Changing a minibinder against the PC4 C-terminal domain protein

The target is a transcriptional coactivator p15 (PC4) C-terminal domain-containing protein.

Target sequence: MAGKEFSYEIVKQVAVLSKSPKGWTKEVNVISWNGGTPKYDIRDWTPDHSKMGKGVTLSVEEAVHLLKALQEENLL

Starting binder sequence: SPENWTDRDQRIAAALAIVIAAAVDNGMPLKDARRMGMEIVKKMKPERRSVGEEIVDQTISRLAKNQGLEAELNQ

This is the structural model for those sequences.
């Protein structure tokens, strides 16, 4: 039964990428989703971290591939 | 200017931050992780290097704070 509530825990704060005029931040964190293995996450947050916005989860391997791809396309 | 960071710039910076954090988690000394990050920044276009340097320094500072090593980054 998928009746359990969604949960998350920010295990480690890694970086703040930007802050909007309204105080939302775009952050890199390590997050445990529903008690699972912690993963790197890039996401918008409200100033009090009470709500999460849009984001994406990246593995270390995916982040390395992204950097390499951008270097190969001379976009860096 | 830093105020003109695109979503792409932010995603590149995020990938760099994750790579640095993972290296430190795997035992790389903070000084070496900072050097590695700055080597990547040197390959960036000149107009983006200040963004890259800022993310490297910010990430190292946060990781050092978690380890109680922030003072050693002033050398």
């Amino acid at each position: 039964m998928a009746g359990k509530e969604f949960s998350y825990e920010i295990v480690k704060q890694v970086a703040v990428l930007s802050k909007s005029p309204k105080g939302w931040t775009k952050e890199v964190n390590v997050i445990s989703w529903n008690g699972g293995t912690p993963k790197y996450d890039i996401r918008d947050w409200t100033p009090d971290h009470s709500k999460m916005g849009k984001g994406v989860t990246l593995s270390v391997e995916e982040a390395v591939h992204l950097l390499k791809a951008l270097q190969e396309e001379n976009l860096l | 200017s830093p105020e003109n960071w695109t979503d792409r710039d932010q995603r590149i910076a995020a990938a760099l931050a994750i790579v640095i954090a993972a290296a430190v988690d795997n035992g790389m000394p903070l000084k070496d992780a900072r050097r590695m990050g700055m080597e990547i920044v040197k390959k960036m276009k000149p107009e983006r290097r200040s963004v890259g340097e800022e993310i490297v320094d910010q990430t190292i500072s946060r990781l050092a704070k978690n380890q109680g090593l922030e003072a050693e980054l002033n050398q």

Every structure described here, and every gain or loss in binding, is a computed estimate rather than a measurement.

The first variant carries Asp25Tyr, in the binder's first helix. In the starting design, which serves as the parent, Asp25 forms a salt bridge with target Lys12 and a hydrogen bond to target Tyr40. It seems from the prediction that this variant binds less strongly than the parent, so it is dropped. No reliable bound structure emerges, but tyrosine has no negative charge, and losing the salt bridge is a likely cost.

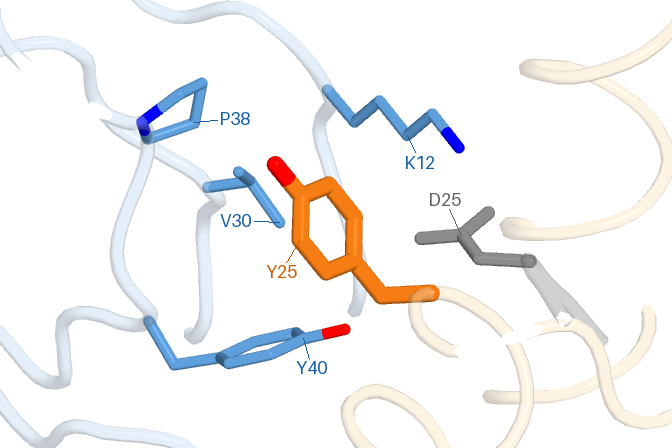
Asp25Tyr is shown with the old side chain in gray, the new one in orange, and target Lys12, Val30, Pro38 and Tyr40 in blue. In every panel, a dashed line is a polar contact in that particular model; the description keeps to bonds found in a majority of the models.

Leu16Trp enlarges a first-helix residue that only grazes target Leu67. The variant's affinity is estimated to be lower than the parent's, and leucine stays. The binder's placement is uncertain, leaving no contacts to explain the result; the broad indole ring may not fit at this edge.

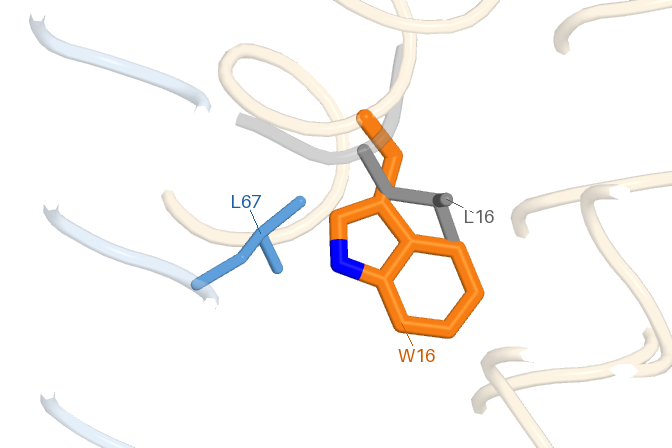
Leu16Trp is laid onto the parent's pose beside target Leu67.

Ala14Ser and Ala22Lys come together in the first helix. Ala14 rests against target Leu17 and Ile42, while Ala22 touches target Val60 and hydrogen-bonds through its backbone to target Tyr40. Versus the parent, the pair is predicted to bind worse and is set aside. There is no dependable model of the complex. Both changes put polar groups against nonpolar surface, so either could be responsible.

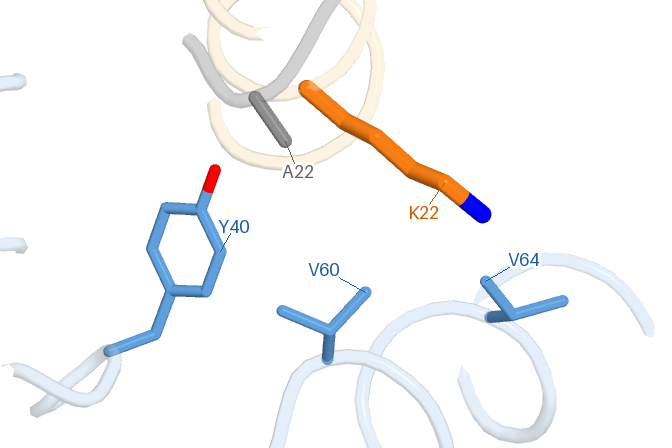
Ala22Lys is shown with target Tyr40, Val60 and Val64.

Arg62Ile lies in the binder's third helix, where the arginine leans on Val14 and Ala15 of a target strand. In the prediction, the variant seems to bind far more strongly than the parent, and it becomes the new parent. Ile62 keeps both contacts and adds target Gln13. A compact, branched hydrocarbon probably suits this largely nonpolar patch better than a flexible, charged chain.

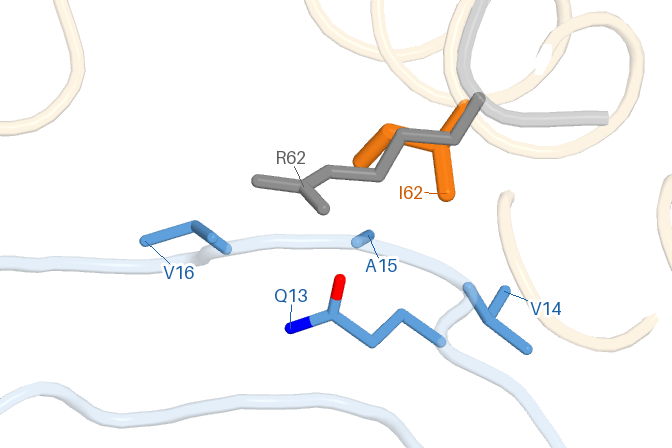
Arg62Ile is shown beside target Gln13, Val14, Ala15 and Val16.

The next variant combines Ala17Leu in the first helix with Ile55Met in the third. Ala17 brushes target Val14 and Ala15, and Ile55 lies just within reach of target Ala15, Val16 and Leu17. Affinity is estimated to be far lower than the parent's, and neither change is kept. The binder cannot be placed with confidence. A light contact need not mean spare room, and leucine may crowd the strand, though the methionine could also be at fault.

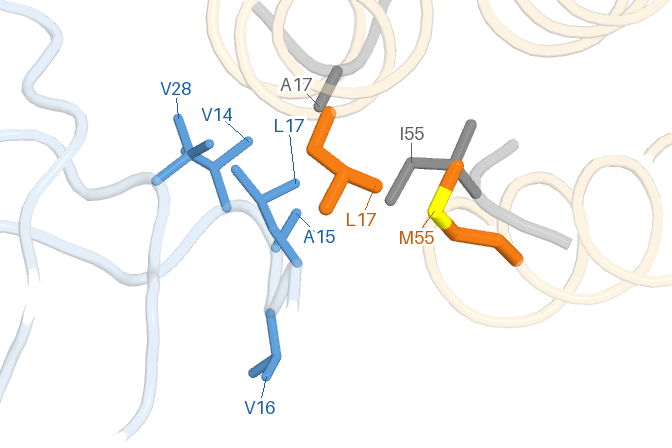
Ala17Leu and Ile55Met are overlaid on the parent's pose near target Val14, Ala15, Val16 and Leu17.

Arg48Trp and Thr59Ser both alter the third helix. Arg48 touches target Leu75 and hydrogen-bonds to its backbone; Thr59 skims target Val14 and Ala15. Against the parent, the pair is computed to bind worse and is discarded. Trp48 lies against target Leu70 and Asn74, while Ser59 keeps the same faint contacts. Binder Ile12, Met44 and Lys45 lose interactions with target Leu76, including a bond between backbones. The tryptophan may disturb the target's tail, although it is not tested alone.

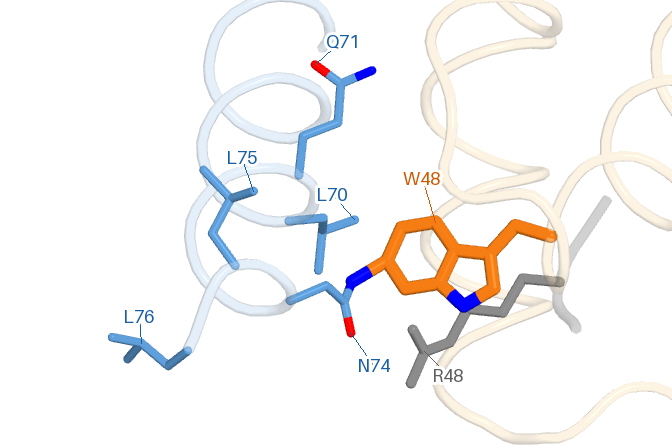
Arg48Trp is shown among target Leu70, Gln71, Asn74, Leu75 and Leu76.

Ala15Val, in the first helix, is paired with Gln58Arg, in the third. Ala15 sits against target Leu66 and Leu67, and Gln58 touches target Val16 and hydrogen-bonds to its backbone. It seems that the modelled variant binds far less strongly, so the parent stands. Its bound arrangement is unresolved. Valine might overfill a tight spot, or arginine might forfeit the hydrogen bond.

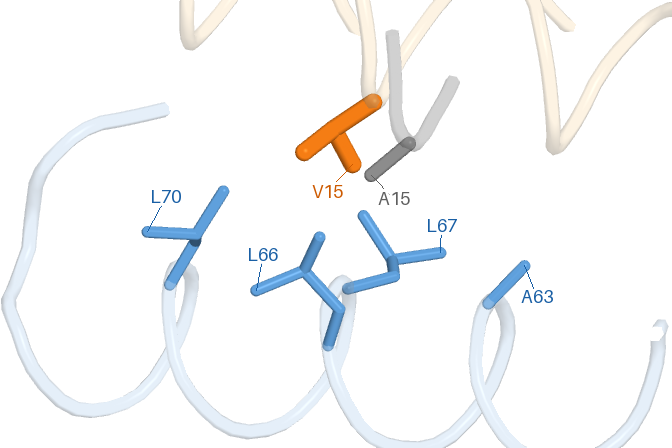
Ala15Val is shown with target Ala63, Leu66, Leu67 and Leu70.

Ala14Leu changes only the first-helix alanine that meets target Leu17 and Ile42. Its affinity is estimated to be far below the parent's, and alanine is retained. No trustworthy complex results. Leucine matches its neighbours chemically, so size is the likelier problem: a space that takes a methyl group may hold little more.

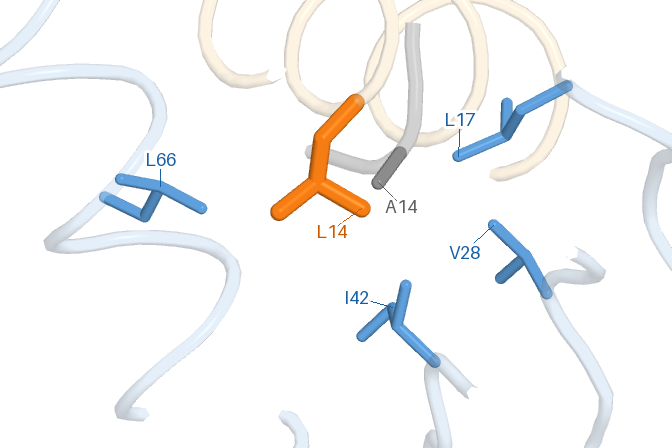
Ala14Leu is shown with target Leu17, Val28, Ile42 and Leu66.

Ile18Val trims a first-helix side chain nestled among target Val28, Tyr40, Ile42, Leu58, Val60 and Ala63. Versus the parent, it is predicted to bind far worse and is not carried forward. The binder's position becomes uncertain. Valine is only one carbon smaller, which suggests that this hydrophobic pocket needs close filling; valine's weaker preference for helices may add to the cost.

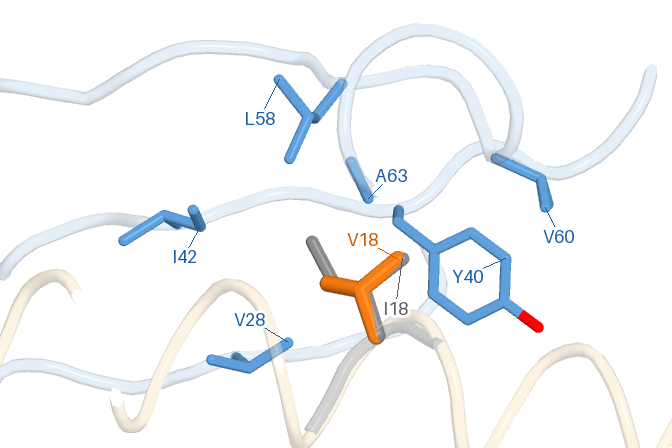
Ile18Val is shown amid target Val28, Tyr40, Ile42, Leu58, Val60 and Ala63.

Ala14Tyr puts an aromatic ring where the binder's alanine contacts target Leu17 and Ile42. By prediction, the variant seems to bind far less strongly than the parent, and it is dropped. With no credible complex to inspect, crowding is an inference. Leucine and tyrosine each fare badly here, and the pair containing serine also lost ground, consistent with a need for something small and nonpolar.

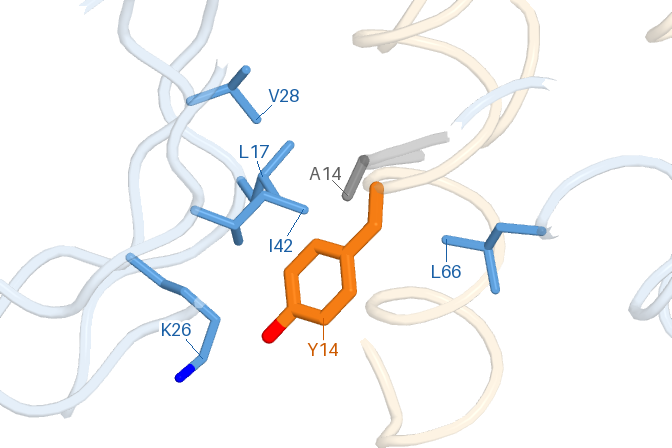
Ala14Tyr is shown near target Leu17, Lys26, Val28, Ile42 and Leu66.

Gln10Ala and Val19Glu both fall in the first helix. Gln10 lies along target Leu17, Ser18 and Lys26, and Val19 against target Ala63, Val64 and Leu67. The estimated affinity is far lower than that of the parent, which stays. The model settles on no clear binding mode. Burying glutamate's charge against a nonpolar helix is probably costly, but shortening Gln10 may matter too.

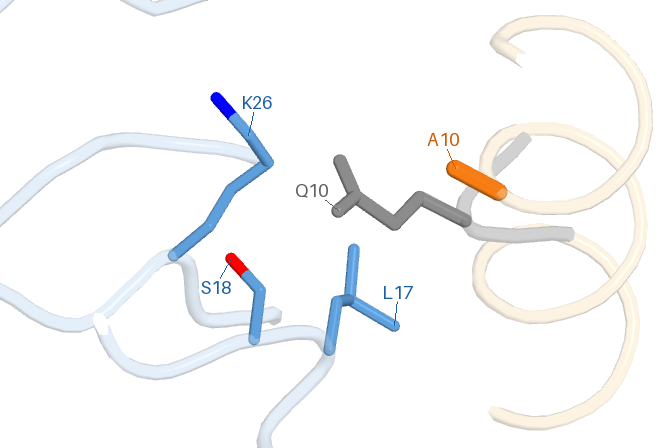
Gln10Ala is superposed on the parent's pose with target Leu17, Ser18 and Lys26.

Gln10Phe comes with Met44Leu. The first replaces the glutamine beside target Leu17, Ser18 and Lys26, and the second a binder loop residue touching target Leu76. Compared with the parent, the pair is expected to bind far worse, and both are discarded. No reliable contacts can be read. Phenylalanine may be too bulky for its partly polar surroundings, though its effect cannot be separated from the loop change.

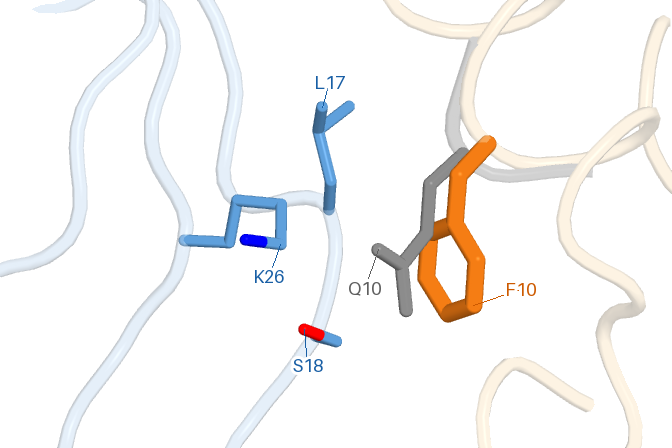
Gln10Phe is shown beside target Leu17, Ser18 and Lys26.

Arg8Leu, in the first helix, joins Met44Phe, in the loop. Arg8 touches target Leu75 and hydrogen-bonds to its backbone, while Met44 contacts target Leu76. It seems from the computation that this variant binds more strongly, and it becomes the parent. Phe44 keeps the contact with target Leu76, Leu8 only grazes target Leu70 and Leu75, and binder Val19 eases away from target Val64. These contacts do not readily explain the gain. Perhaps the target's leucine-rich tail prefers more hydrophobic neighbours, but neither change can be credited alone.

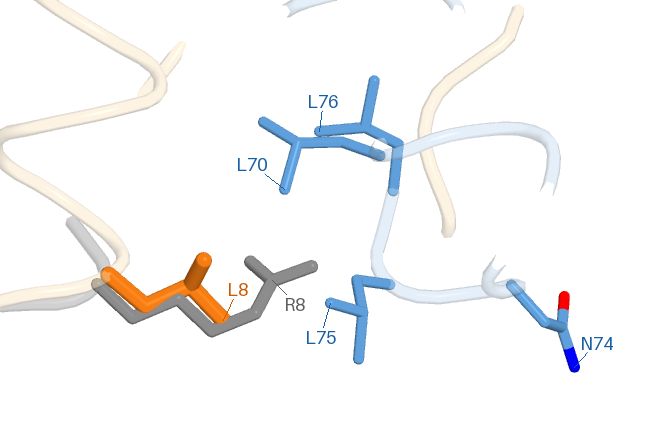
Arg8Leu is shown with target Leu70, Asn74, Leu75 and Leu76.

Ile62Arg restores the original third-helix residue where isoleucine meets target Gln13, Val14 and Ala15. Affinity is estimated to be lower than the parent's, so Ile62 remains. Arginine loses the contact with target Gln13. Binder Val19 gains contact with target Val64, and binder Leu63 with target Lys12, but these apparently do not make up for a poorer fit on the strand.

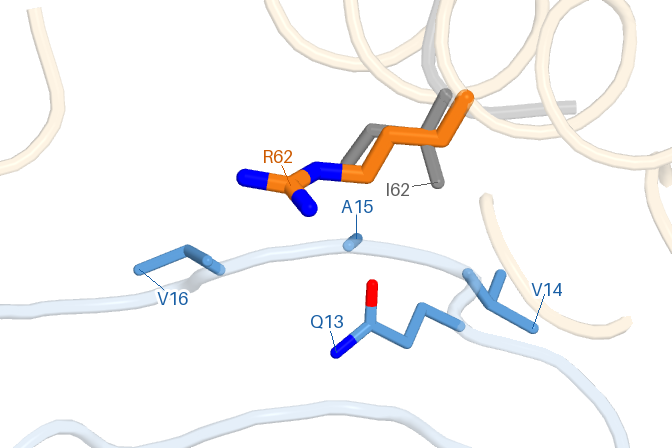
Ile62Arg is shown against target Gln13, Val14, Ala15 and Val16.

Val19Ile adds a carbon to a first-helix residue that, in this parent, makes only slight contact with target Ala63, Val64 and Leu67. Versus the parent, it is predicted to bind better and is carried forward. Ile19 settles against target Ala63 and Val64. The extra reach probably closes a small gap while keeping the surface nonpolar, unlike the earlier glutamate.

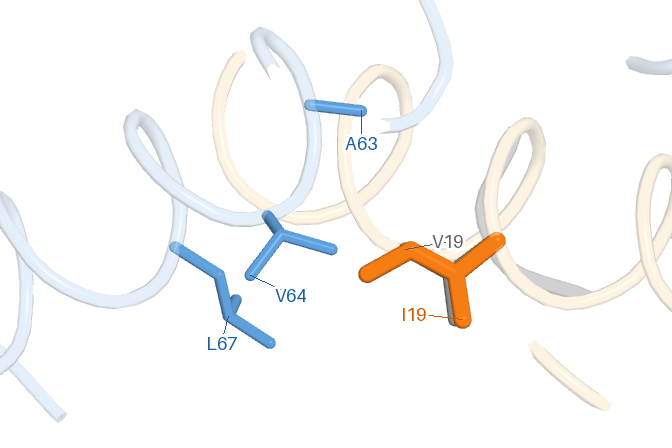
Val19Ile is shown with target Ala63, Val64 and Leu67.

Ile62Arg is now made in the parent containing Ile19, again replacing the side chain on target Gln13, Val14 and Ala15. The modelled variant seems to bind less strongly, and isoleucine is kept. Contact with target Gln13 disappears, although binder Phe44, Gln58 and Leu63 pick up target Leu67, Ala15 and Lys12, respectively. The preference for isoleucine holds across these backgrounds, suggesting a local cause.

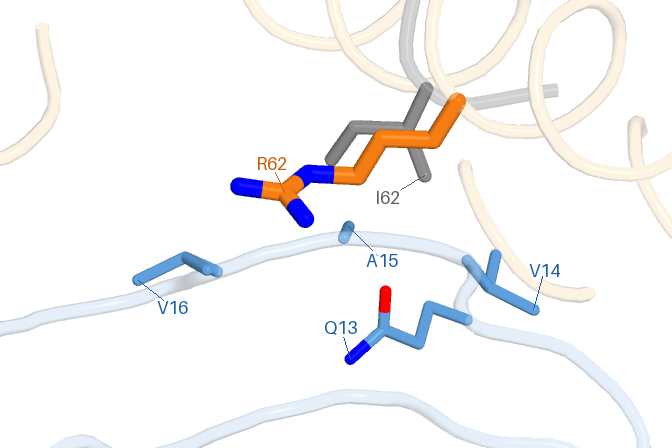
Ile62Arg is drawn with target Gln13 through Val16.

Arg11Leu, in the first helix, is combined with Arg48Lys, in the third. Arg11 brushes target Leu66 and Leu70; Arg48 touches target Leu76 and hydrogen-bonds to the backbone of target Leu75. The variant's affinity is estimated to be higher than the parent's, and it takes over as parent. Leu11 rests on target Leu66, and binder Leu8 now sits against target Leu70. Lys48 still touches target Leu76 but lacks the hydrogen bond. Binder Pro2, Ile18 and Lys45 lose packing against target Val16, Val60 and Asn74, respectively. Better nonpolar coverage of the target helix may outweigh those losses, though the gain belongs to the pair.

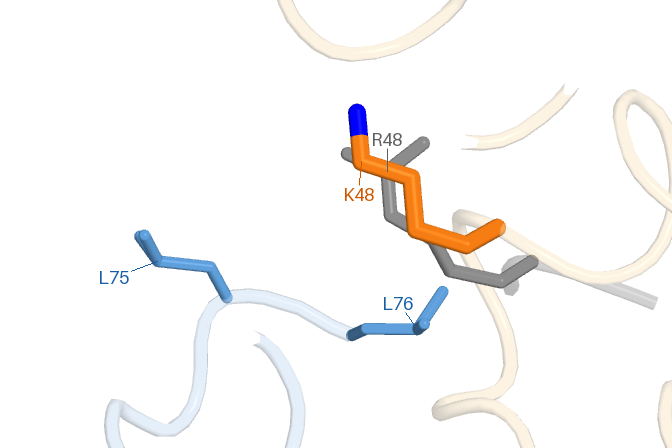
Arg48Lys is shown beside target Leu75 and Leu76.

Ile18Tyr replaces the first-helix isoleucine surrounded by target Val28, Tyr40, Ile42, Leu58 and Ala63. Against the parent, it is computed to bind far worse and is dropped. Tyr18 keeps those neighbours, adds target Ser59, and hydrogen-bonds to the backbone of target Tyr40, Asp41 and Leu58. The binder's N-terminus also gains contacts. However, binder Leu11 loses target Leu66, and binder Ala15 and Ile19 lose target Ala63. The ring probably wedges the two helices apart, a reminder that extra hydrogen bonds need not improve a design.

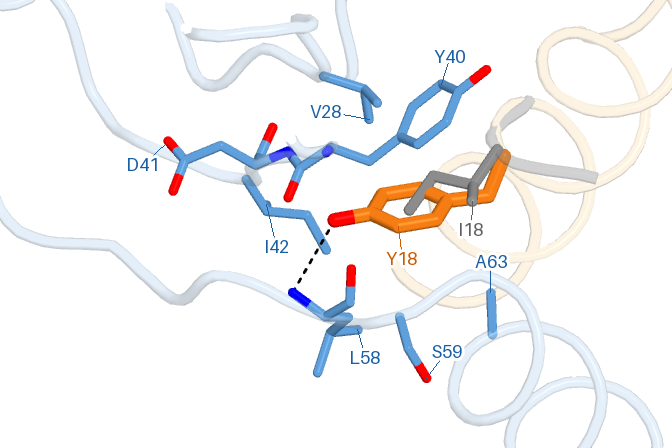
Ile18Tyr is shown among target Val28, Tyr40, Asp41, Ile42, Leu58, Ser59 and Ala63.

The best design overall carries Arg8Leu, Arg11Leu, Val19Ile, Met44Phe, Arg48Lys and Arg62Ile. It is predicted to bind far better than the starting design, with a confidently modelled interface.

Final binder sequence: SPENWTDLDQLIAAALAIIIAAAVDNGMPLKDARRMGMEIVKKFKPEKRSVGEEIVDQTISILAKNQGLEAELNQ

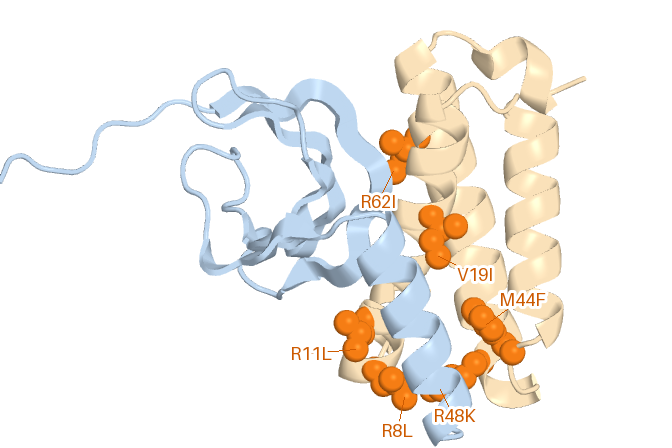
The final complex is shown with the target in pale blue, the binder in pale orange, and side chains that differ from the start as orange spheres.

The predictions favor a binder whose first helix presents a closely fitted nonpolar face to the target's strands and helix. At its centre, binder Ile18 fills the pocket around target Val28, Tyr40, Ile42 and Leu58, where both valine and tyrosine fare far worse. Binder position 14 favors alanine, and position 19 favors isoleucine against the target helix. Alanines at binder positions 15, 17 and 22 also look worth keeping, although that evidence comes from paired changes.

Around this core, the predictions favor binder Ile62 on the target strand from Gln13 to Ala15, and binder Asp25 beside target Lys12 and Tyr40. Toward the target's leucine-rich C-terminal end, they favor binder Leu8 with Phe44, and Leu11 with Lys48, each supported as a pair. They argue against bulk at the tight alanine sites, charges on the nonpolar face, and changes that give up contact with target Leu76 or loosen the first helix from the target's helix.